The target was ATP synthase subunit delta from the Bacteroidota/Chlorobiota group, or possibly one domain of it.

Target sequence: MINKKVARRYTLALHAISEERTVTDLVKSDVSLFKKAIEDSRELKTFLHSPVINARKKKAVLEQLFGDKVNELTLKFILILADKGRESYLYDISVDFLNLVNEKRGIVTANIRTAIELTESEKKNLESKLKEYTGKQINAHFTIDKSIKGGFVAQVHDTIIDASIKRQLEMLYEHFKQGSFTNN

Starting binder: DRERERARERRRLERAHRLLDIYADRADVELELDENPGADDEIRRELFRRLEALYQAEIEVYREAAADD

Here is the predicted structure of the unmutated complex.
């Protein structure tokens, strides 16, 4: 769809500058505000799609509505959209930006098998360690598997993270196997 | 001092705004290329020349940033 192509290219532009200036979380909050404001206000939606309001007037209204509510970089971005006649894509850009950030940061389901049922504290500690290891947010599902001799086995996508005794031995063997048998 | 640091931050923000303008213009050129894959060669050459100019403008922003450090 043509709207998705336009939105995606502006999304990439906003994301690139956001990462360069290390303000992606601030911009994420700002685009969430735009998304909700447009969802909740027919008047704003109509305003953004109006062909009769010139760019100067649109910029003044956008600055009045959002100038004190969003980061200066985000404000500049929406003013650029108005200058280019692309402000009607603001909703699509906001949704796409939020999806892009989630994709880059990964929210993944982890299927965690343990030999015994974990306490809530143990579950939270394990989720934190998986988050640290993967660099991704973890949505964990716990299952008891008595064949595990201690620790846990976690599957994140097609990657298996195994802290059981068996897994620890396999990691050691794989490390030496690659160092000993791989010649390039 | 604080006044010198405020001036540096203003220049950093101004460079960020220039980059955003450049990225937005590049988005438009790339969309036009995507929408006209069978356009005649002269139109496509003009779009590529515009794109090259935008990359040169981006490089200049980075050169200014490096000199400001």
């Amino acid at each position: 769809m043509i709207n998705k192509k336009v939105a995606r290219r502006y999304t990439l532009a906003l994301h690139a500058i956001s990462e360069e200036r290390t303000v992606t979380d601030l911009v994420k909050s700002d685009v969430s505000l735009f998304k909700k404001a447009i969802e909740d206000s027919r008047e704003l939606k109509t305003f953004l799609h109006s062909p009769v309001i010139n760019a100067r007037k649109k910029k003044a209204v956008l600055e009045q509505l959002f100038g004190d509510k969003v980061n200066e970089l985000t404000l500049k971005f929406i003013l650029i959209l108005a200058d280019k006649g692309r402000e009607s894509y603001l909703y699509d850009i906001s949704v796409d930006f939020l999806n892009l950030v989630n994709e880059k940061r990964g929210i993944v389901t982890a299927n965690i098998r343990t030999a015994i049922e974990l306490t809530e504290s143990e579950k939270k500690n394990l989720e934190s360690k998986l988050k640290e290891y993967t660099g991704k947010q973890i949505n964990a599902h716990f299952t008891i598997d008595k064949s595990i001799k201690g620790g846990f086995v976690a599957q994140v996508h097609d990657t298996i993270i195994d802290a059981s005794i068996k897994r620890q031995l396999e990691m050691l063997y794989e490390h030496f196997k690659q160092g000993s048998f791989t010649n390039n | 001092d604080r006044e010198r640091e405020r001036a540096r931050e203003r220049r950093r923000l101004e460079r960020a705004h220039r980059l955003l303008d450049i990225y937005a213009d590049r988005a438009d050129v790339e969309l036009e290329l995507d929408e006209n894959p069978g356009a005649d060669d002269e139109i496509r050459r003009e779009l590529f020349r515009r794109l090259e100019a935008l990359y040169q403008a981006e490089i200049e922003v980075y050169r200014e940033a490096a000199a400001d450090d």

All structures here were predicted, and every effect on binding was inferred from how those modelled interfaces scored, with nothing measured.

Round 1 tried p.Leu13Arg, and predicted binding stayed about the same. Leu13, in the binder's first helix, had rested against target Glu72. Arginine could in principle pair with that acid, but the model could not place the variant reliably, so there was no evidence that it did. The starting design remained the current lead.

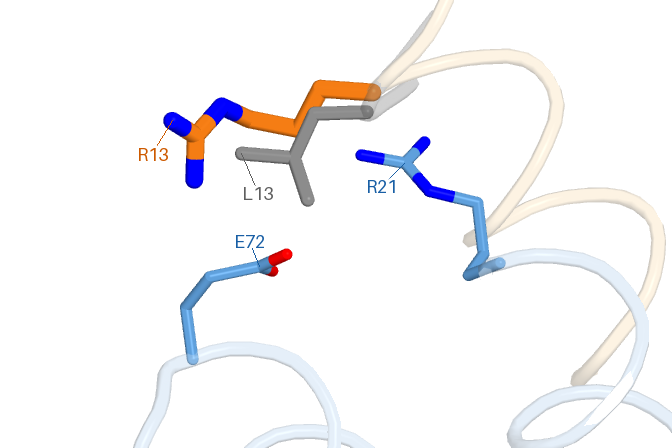
The p.Leu13Arg swap near target Arg21 and Glu72, with the old side chain gray, the new one orange and target residues blue. Each close-up shows one of several predicted models, with close polar atoms joined by dashes; a bond that most other predictions lack is treated as absent in the text.

In round 2, p.Asp34Glu was about level by the score. Binder Asp34 had formed a salt bridge with target Arg9, and glutamate offered the same charge with a longer reach. Its placement was too uncertain to tell whether the bridge survived, and the swap was not kept.

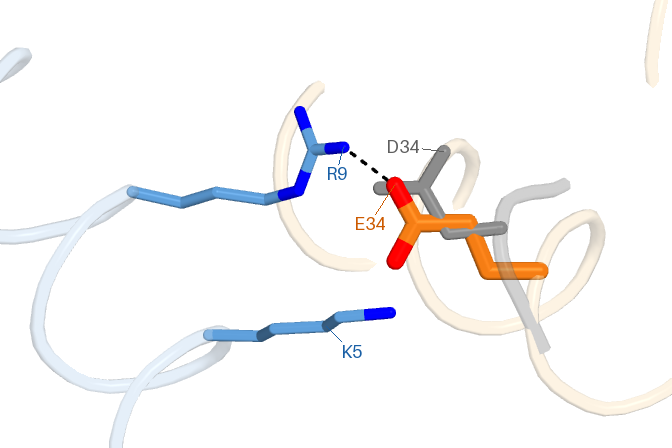
The p.Asp34Glu swap with target Lys5 and Arg9.

Round 3, p.Tyr23Lys, left computed binding essentially unchanged. The binder's tyrosine had covered target Ala13, Ala16 and Ile17, and lysine still touched Ala13 and Ile17. Its hydrocarbon stem could apparently stand in for the ring on this small nonpolar patch. The current lead stayed as it was.

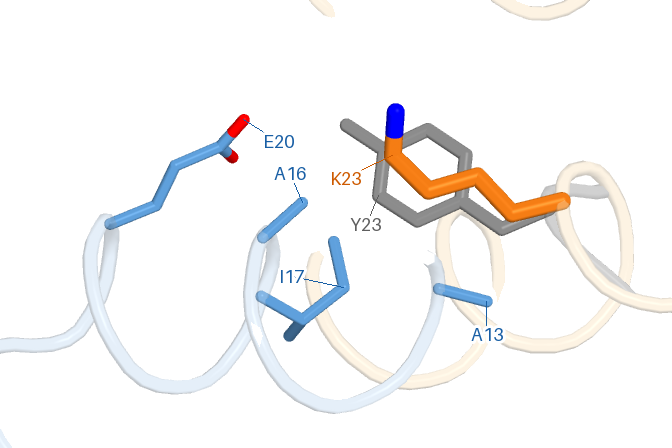
The p.Tyr23Lys swap beside target Ala13, Ala16, Ile17 and Glu20.

With p.His17Phe in round 4, the design became more likely to bind, by the model. Binder His17 had lain against target Glu72 and Lys76, and phenylalanine kept both while also reaching Leu73. A larger, nonpolar ring probably suited a surface made of a leucine and the carbon stems of charged side chains. This became the current lead.

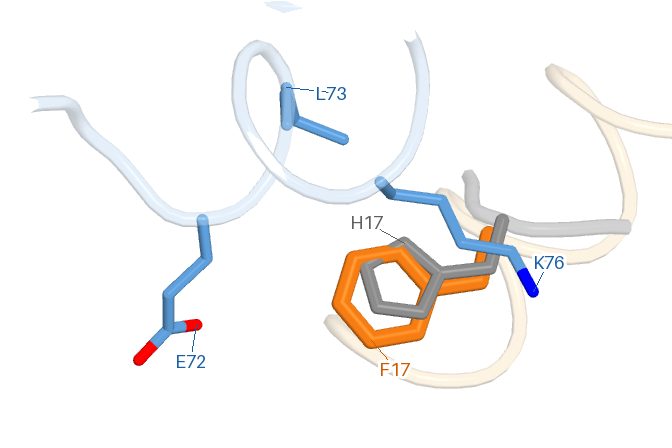
The p.His17Phe swap among target Glu72, Leu73 and Lys76.

Round 5 introduced p.Asp21Gln, and predicted binding was much stronger. Binder Asp21 had been salt-bridged to target Lys76. Glutamine gave that up and settled against Ile80, while binder Ala24 picked up contact with target Tyr10. Exposed salt bridges often contribute little because water competes for both charges, so a longer, neutral side chain beside the isoleucine may have been the better trade. The swap was carried forward.

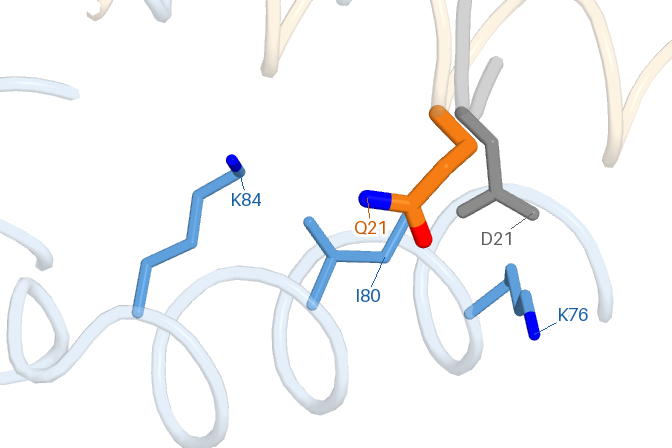
The p.Asp21Gln swap with target Lys76, Ile80 and Lys84.

Computed binding fell sharply in round 6, with p.Leu19Pro. Binder Leu19 had leaned on target Ile17, and the proline variant had no dependable docked position. Proline lacks the backbone NH needed for helical hydrogen bonding, so it probably distorted the main binding helix as well as removing a hydrophobic contact. Leucine stayed.

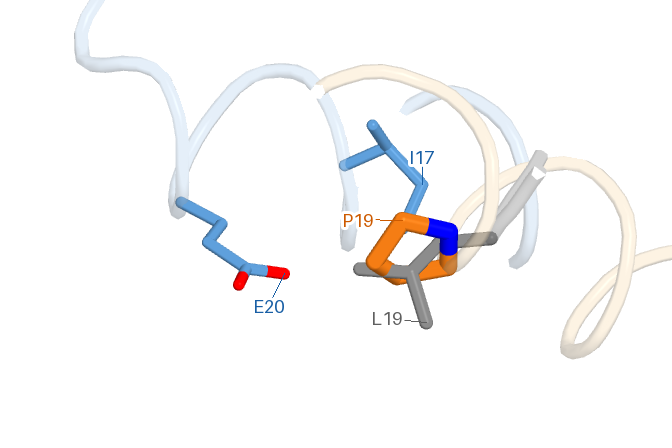
The p.Leu19Pro variant laid onto the earlier design's pose, near target Ile17 and Glu20.

Round 7's p.Glu35Arg was inferior by the score. The binder's glutamate had only grazed target Ile2, but the arginine came close to target Arg86. Repulsion between these positive charges was the likely cost, and the swap was dropped.

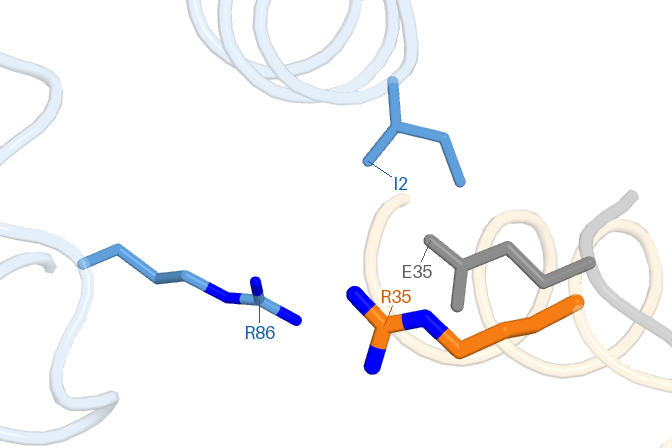
The p.Glu35Arg swap with target Ile2 and Arg86.

In round 8, p.Phe17Ile weakened predicted binding. Where the binder's phenylalanine had spanned target Glu72, Leu73 and Lys76, isoleucine reached only Lys76. Binder Leu13 gained contact with target Arg21, but binder Leu20 lost its packing on target Lys76, as did binder Glu30 on target Arg9. Hydrophobicity alone seemed insufficient without the ring's breadth and reach. Phe17 was retained.

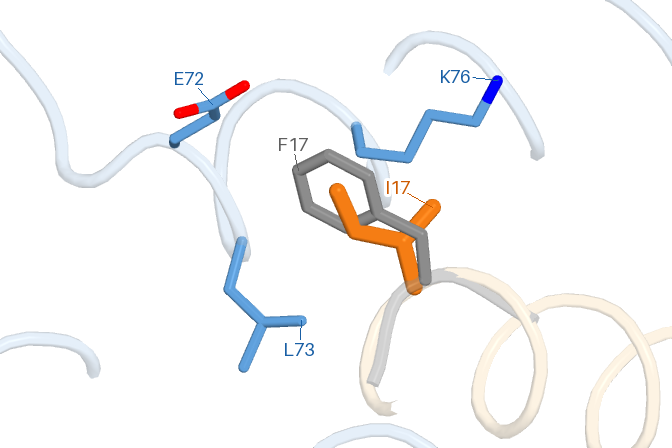
The p.Phe17Ile swap beside target Glu72, Leu73 and Lys76.

Round 9 combined p.Arg12Ser + p.Tyr23Lys + p.Asp34Glu, and computed binding went up. Binder Arg12 had hardly met target Arg21, whereas serine hydrogen-bonded to it, including through the backbone. That also removed a positive charge from beside the target's arginine. Binder Lys23 covered target Ala13, Ala16 and Ile17, as tyrosine had. Binder Glu34 kept the salt bridge to target Arg9 but lost the packing and bridge that Asp34 had made with target Lys5 in the current lead.

Elsewhere, binder Leu13 gained contact with target Arg21, and binder Glu30 stopped packing against target Arg9. The serine was a tempting explanation, since the other swaps had been neutral alone, but those tests used an earlier design and the serine was never isolated. All three swaps entered the current lead.

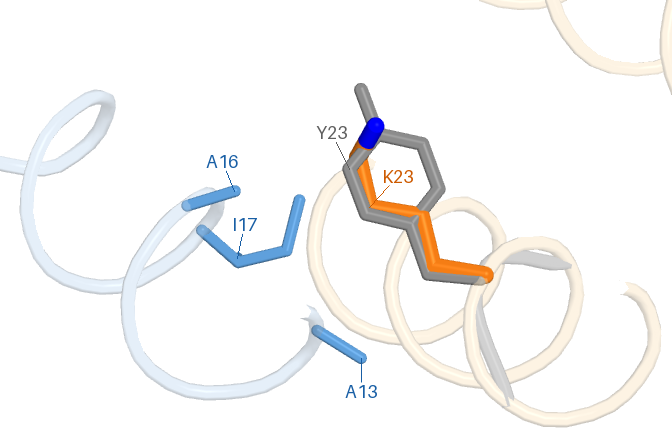
The p.Tyr23Lys swap over target Ala13, Ala16 and Ile17.

Round 10 tested p.Glu30Tyr, which was about as likely to bind, by the model. Binder Glu30 had formed a salt bridge with target Arg9, and tyrosine lay against that arginine instead. Aromatic rings can associate favorably with arginine, so this may have been an even exchange. It was not adopted in this round.

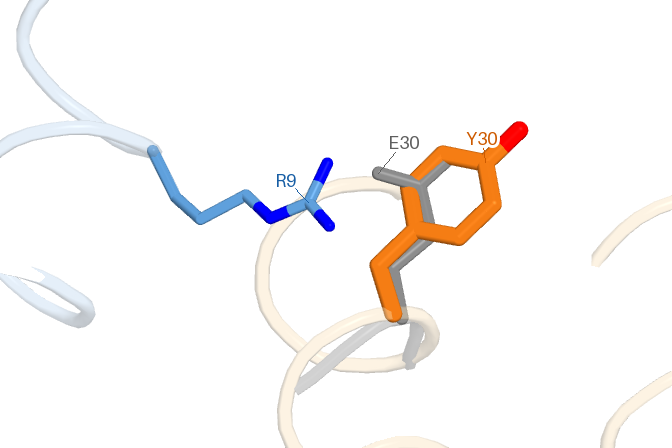
The p.Glu30Tyr swap next to target Arg9.

For p.Leu13Ser + p.Leu20Ser + p.Leu31Met in round 11, predicted binding was far weaker. Binder Leu13 had touched target Arg21 and Glu72, and binder Leu31 had touched target Val6 and Arg9. Binder Leu20 had nestled among target Ala13, Ile17, Leu73, Lys76, Phe77 and Ile80. The model found no convincing arrangement for the variant. A small polar serine would leave that largely hydrophobic pocket unfilled, a plausible cause, though the swaps could not be separated. None was kept.

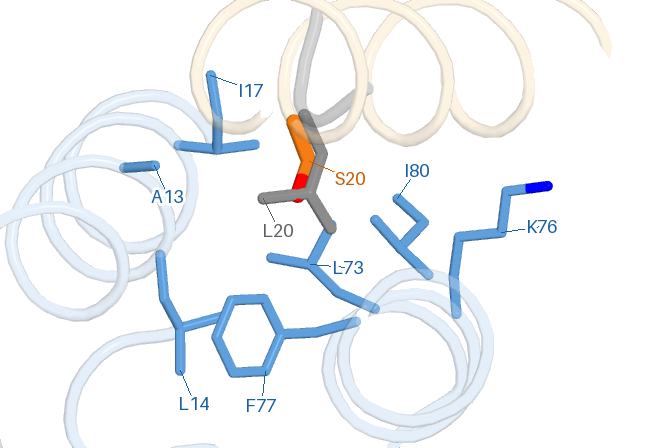
The p.Leu20Ser swap, laid onto the earlier design's pose, with target Ala13, Leu14, Ile17, Leu73, Lys76, Phe77 and Ile80.

Round 12, p.Leu13Tyr + p.Phe17Tyr + p.Leu20Val, was greatly inferior by the score. The docking was again uncertain, so the new contacts could not be read. Valine might have been too short for the pocket that binder Leu20 filled, and it is a poorer helix former. The tyrosines added bulk and hydroxyl groups where binder Leu13 and Phe17 had met the target around Glu72. Any of these could have contributed, and the current lead stood.

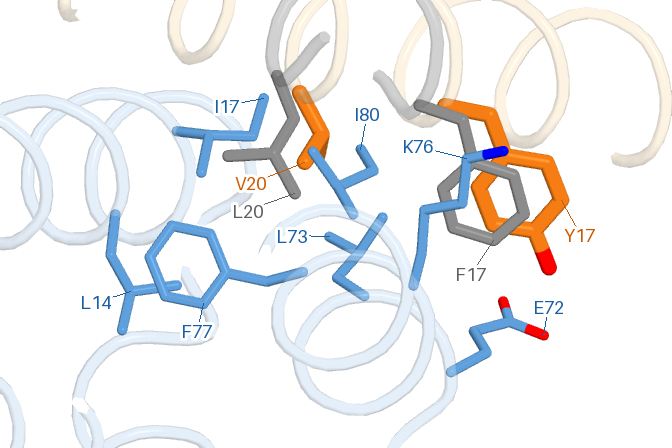
The p.Leu20Val + p.Phe17Tyr swaps with target Leu14, Ile17, Glu72, Leu73, Lys76, Phe77 and Ile80.

In round 13, p.Phe17Gln + p.Leu20Trp + p.Lys23Ile made the design much less likely to bind, by the model. No trustworthy complex emerged. Glutamine removed the ring beside target Leu73, tryptophan may have overfilled the leucine's pocket, and isoleucine put a branched side chain where lysine had stretched across target Ala13, Ala16 and Ile17. Their separate effects were unknown, and all were discarded.

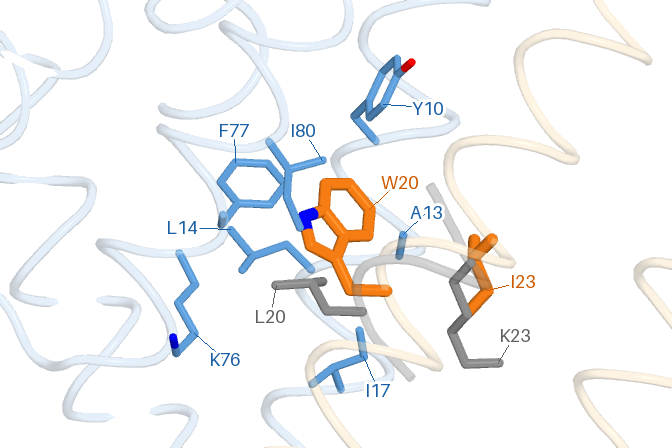
The p.Leu20Trp + p.Lys23Ile swaps with target Tyr10, Ala13, Leu14, Ile17, Lys76, Phe77 and Ile80.

Round 14 brought p.Glu30Tyr + p.Asp41Thr + p.Ile59Arg, and predicted binding was stronger. Binder Tyr30 again replaced the salt bridge to target Arg9 with packing, and binder Leu13 lost touch with target Arg21. Positions 41 and 59, in the binder's second helix, made no consistent target contact before or after. Since the tyrosine alone had been neutral in the same design, the gain seemed to need at least one of those swaps, but the contacts did not explain it. The trio joined the current lead.

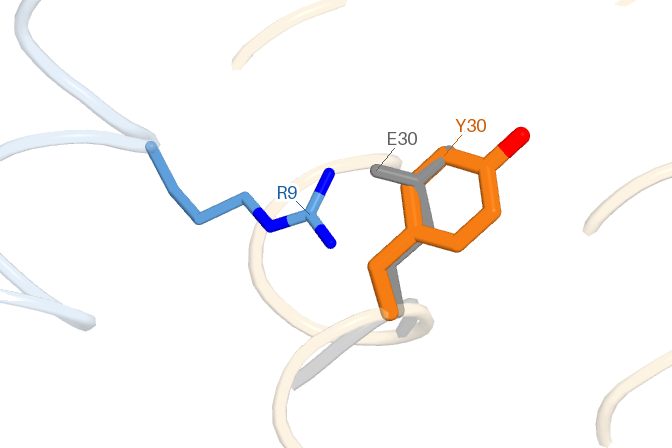
The p.Glu30Tyr swap against target Arg9.

Computed binding dropped steeply with round 15's p.Gln21Glu + p.Lys23Ser + p.Leu31Met. Binder Glu21 still touched target Ile80 but put an acid back beside it. Binder Ser23 reached only target Ala13, losing Ala16 and Ile17. Binder Met31 kept target Val6 but exchanged Lys5 and Arg9 for Arg86. Binder Asp28 gained a salt bridge to target Arg86, which evidently did not compensate. Thinner packing and the restored charge were both plausible causes, and the set was rejected.

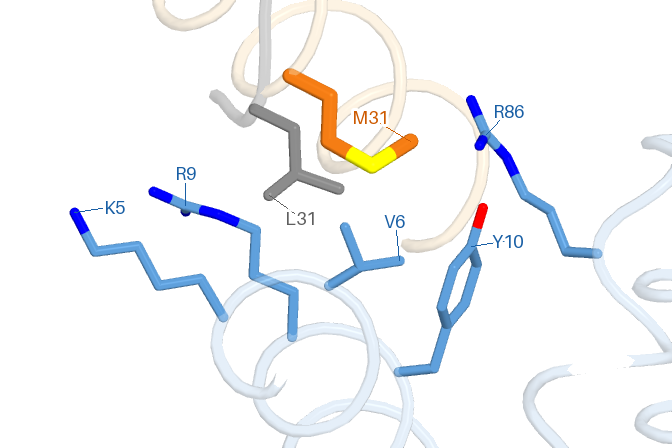
The p.Leu31Met swap among target Lys5, Val6, Arg9, Tyr10 and Arg86.

In round 16, the reversal p.Lys23Tyr was inferior by the score. Both binder side chains covered target Ala13, Ala16 and Ile17, and with tyrosine, binder Asp28 even gained a salt bridge to target Arg86. The contacts therefore offered no explanation. As the two residues had tied in round 3, the preference seemed to depend on the rest of the design. Lysine stayed.

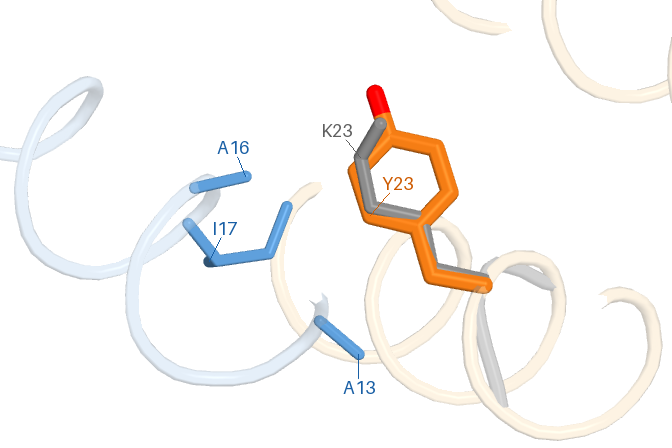
The p.Lys23Tyr swap beside target Ala13, Ala16 and Ile17.

The best design overall came from round 14 and carried p.Arg12Ser + p.His17Phe + p.Asp21Gln + p.Tyr23Lys + p.Glu30Tyr + p.Asp34Glu + p.Asp41Thr + p.Ile59Arg. Its interface was modelled with confidence, and its predicted binding was far stronger than the starting design's.

Final binder: DRERERARERRSLERAFRLLQIKADRADVYLELEENPGADTEIRRELFRRLEALYQAEREVYREAAADD

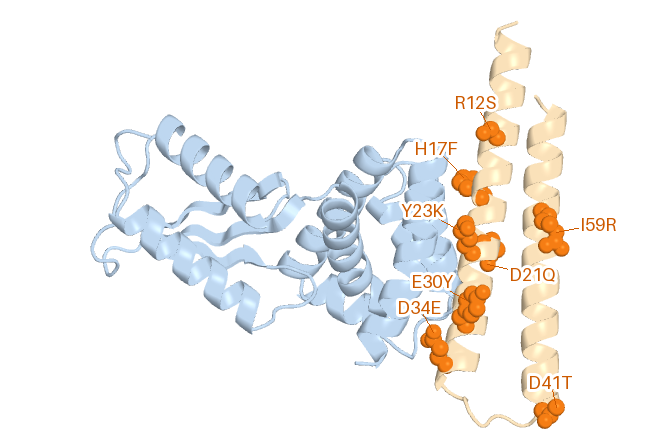
The whole final complex, with the target pale blue, the binder pale orange and the side chains that differ from the start as orange spheres.

For this target, the predictions favored an unbroken helix with a nonpolar center. Binder Leu20 sat among target Ile17, Leu73, Lys76, Phe77 and Ile80, flanked by Leu19 on target Ile17. The clearest preferences were a broad nonpolar ring at binder position 17, reaching target Leu73, and neutral glutamine at 21, against target Ile80. Position 23 appeared to want a side chain long enough to span target Ala13, Ala16 and Ile17, with lysine preferred in the final design.

Around that center, the favored design placed binder Ser12 at target Arg21, and binder Tyr30 and Leu31 against target Arg9. Binder acids met the target's basic residues, Asp25 and Asp28 pairing with Lys84 and Glu34 with Arg9, while binder Tyr62 hydrogen-bonded to target Glu20. None of these was shown individually to be necessary.

The predictions argued against proline within the binding helix, a positive charge at binder position 35 near target Arg86, and giving up packing at 21 for a salt bridge. They also favored leaving binder Leu20 alone: every variant that replaced it lost heavily in computed binding, although each carried other swaps too.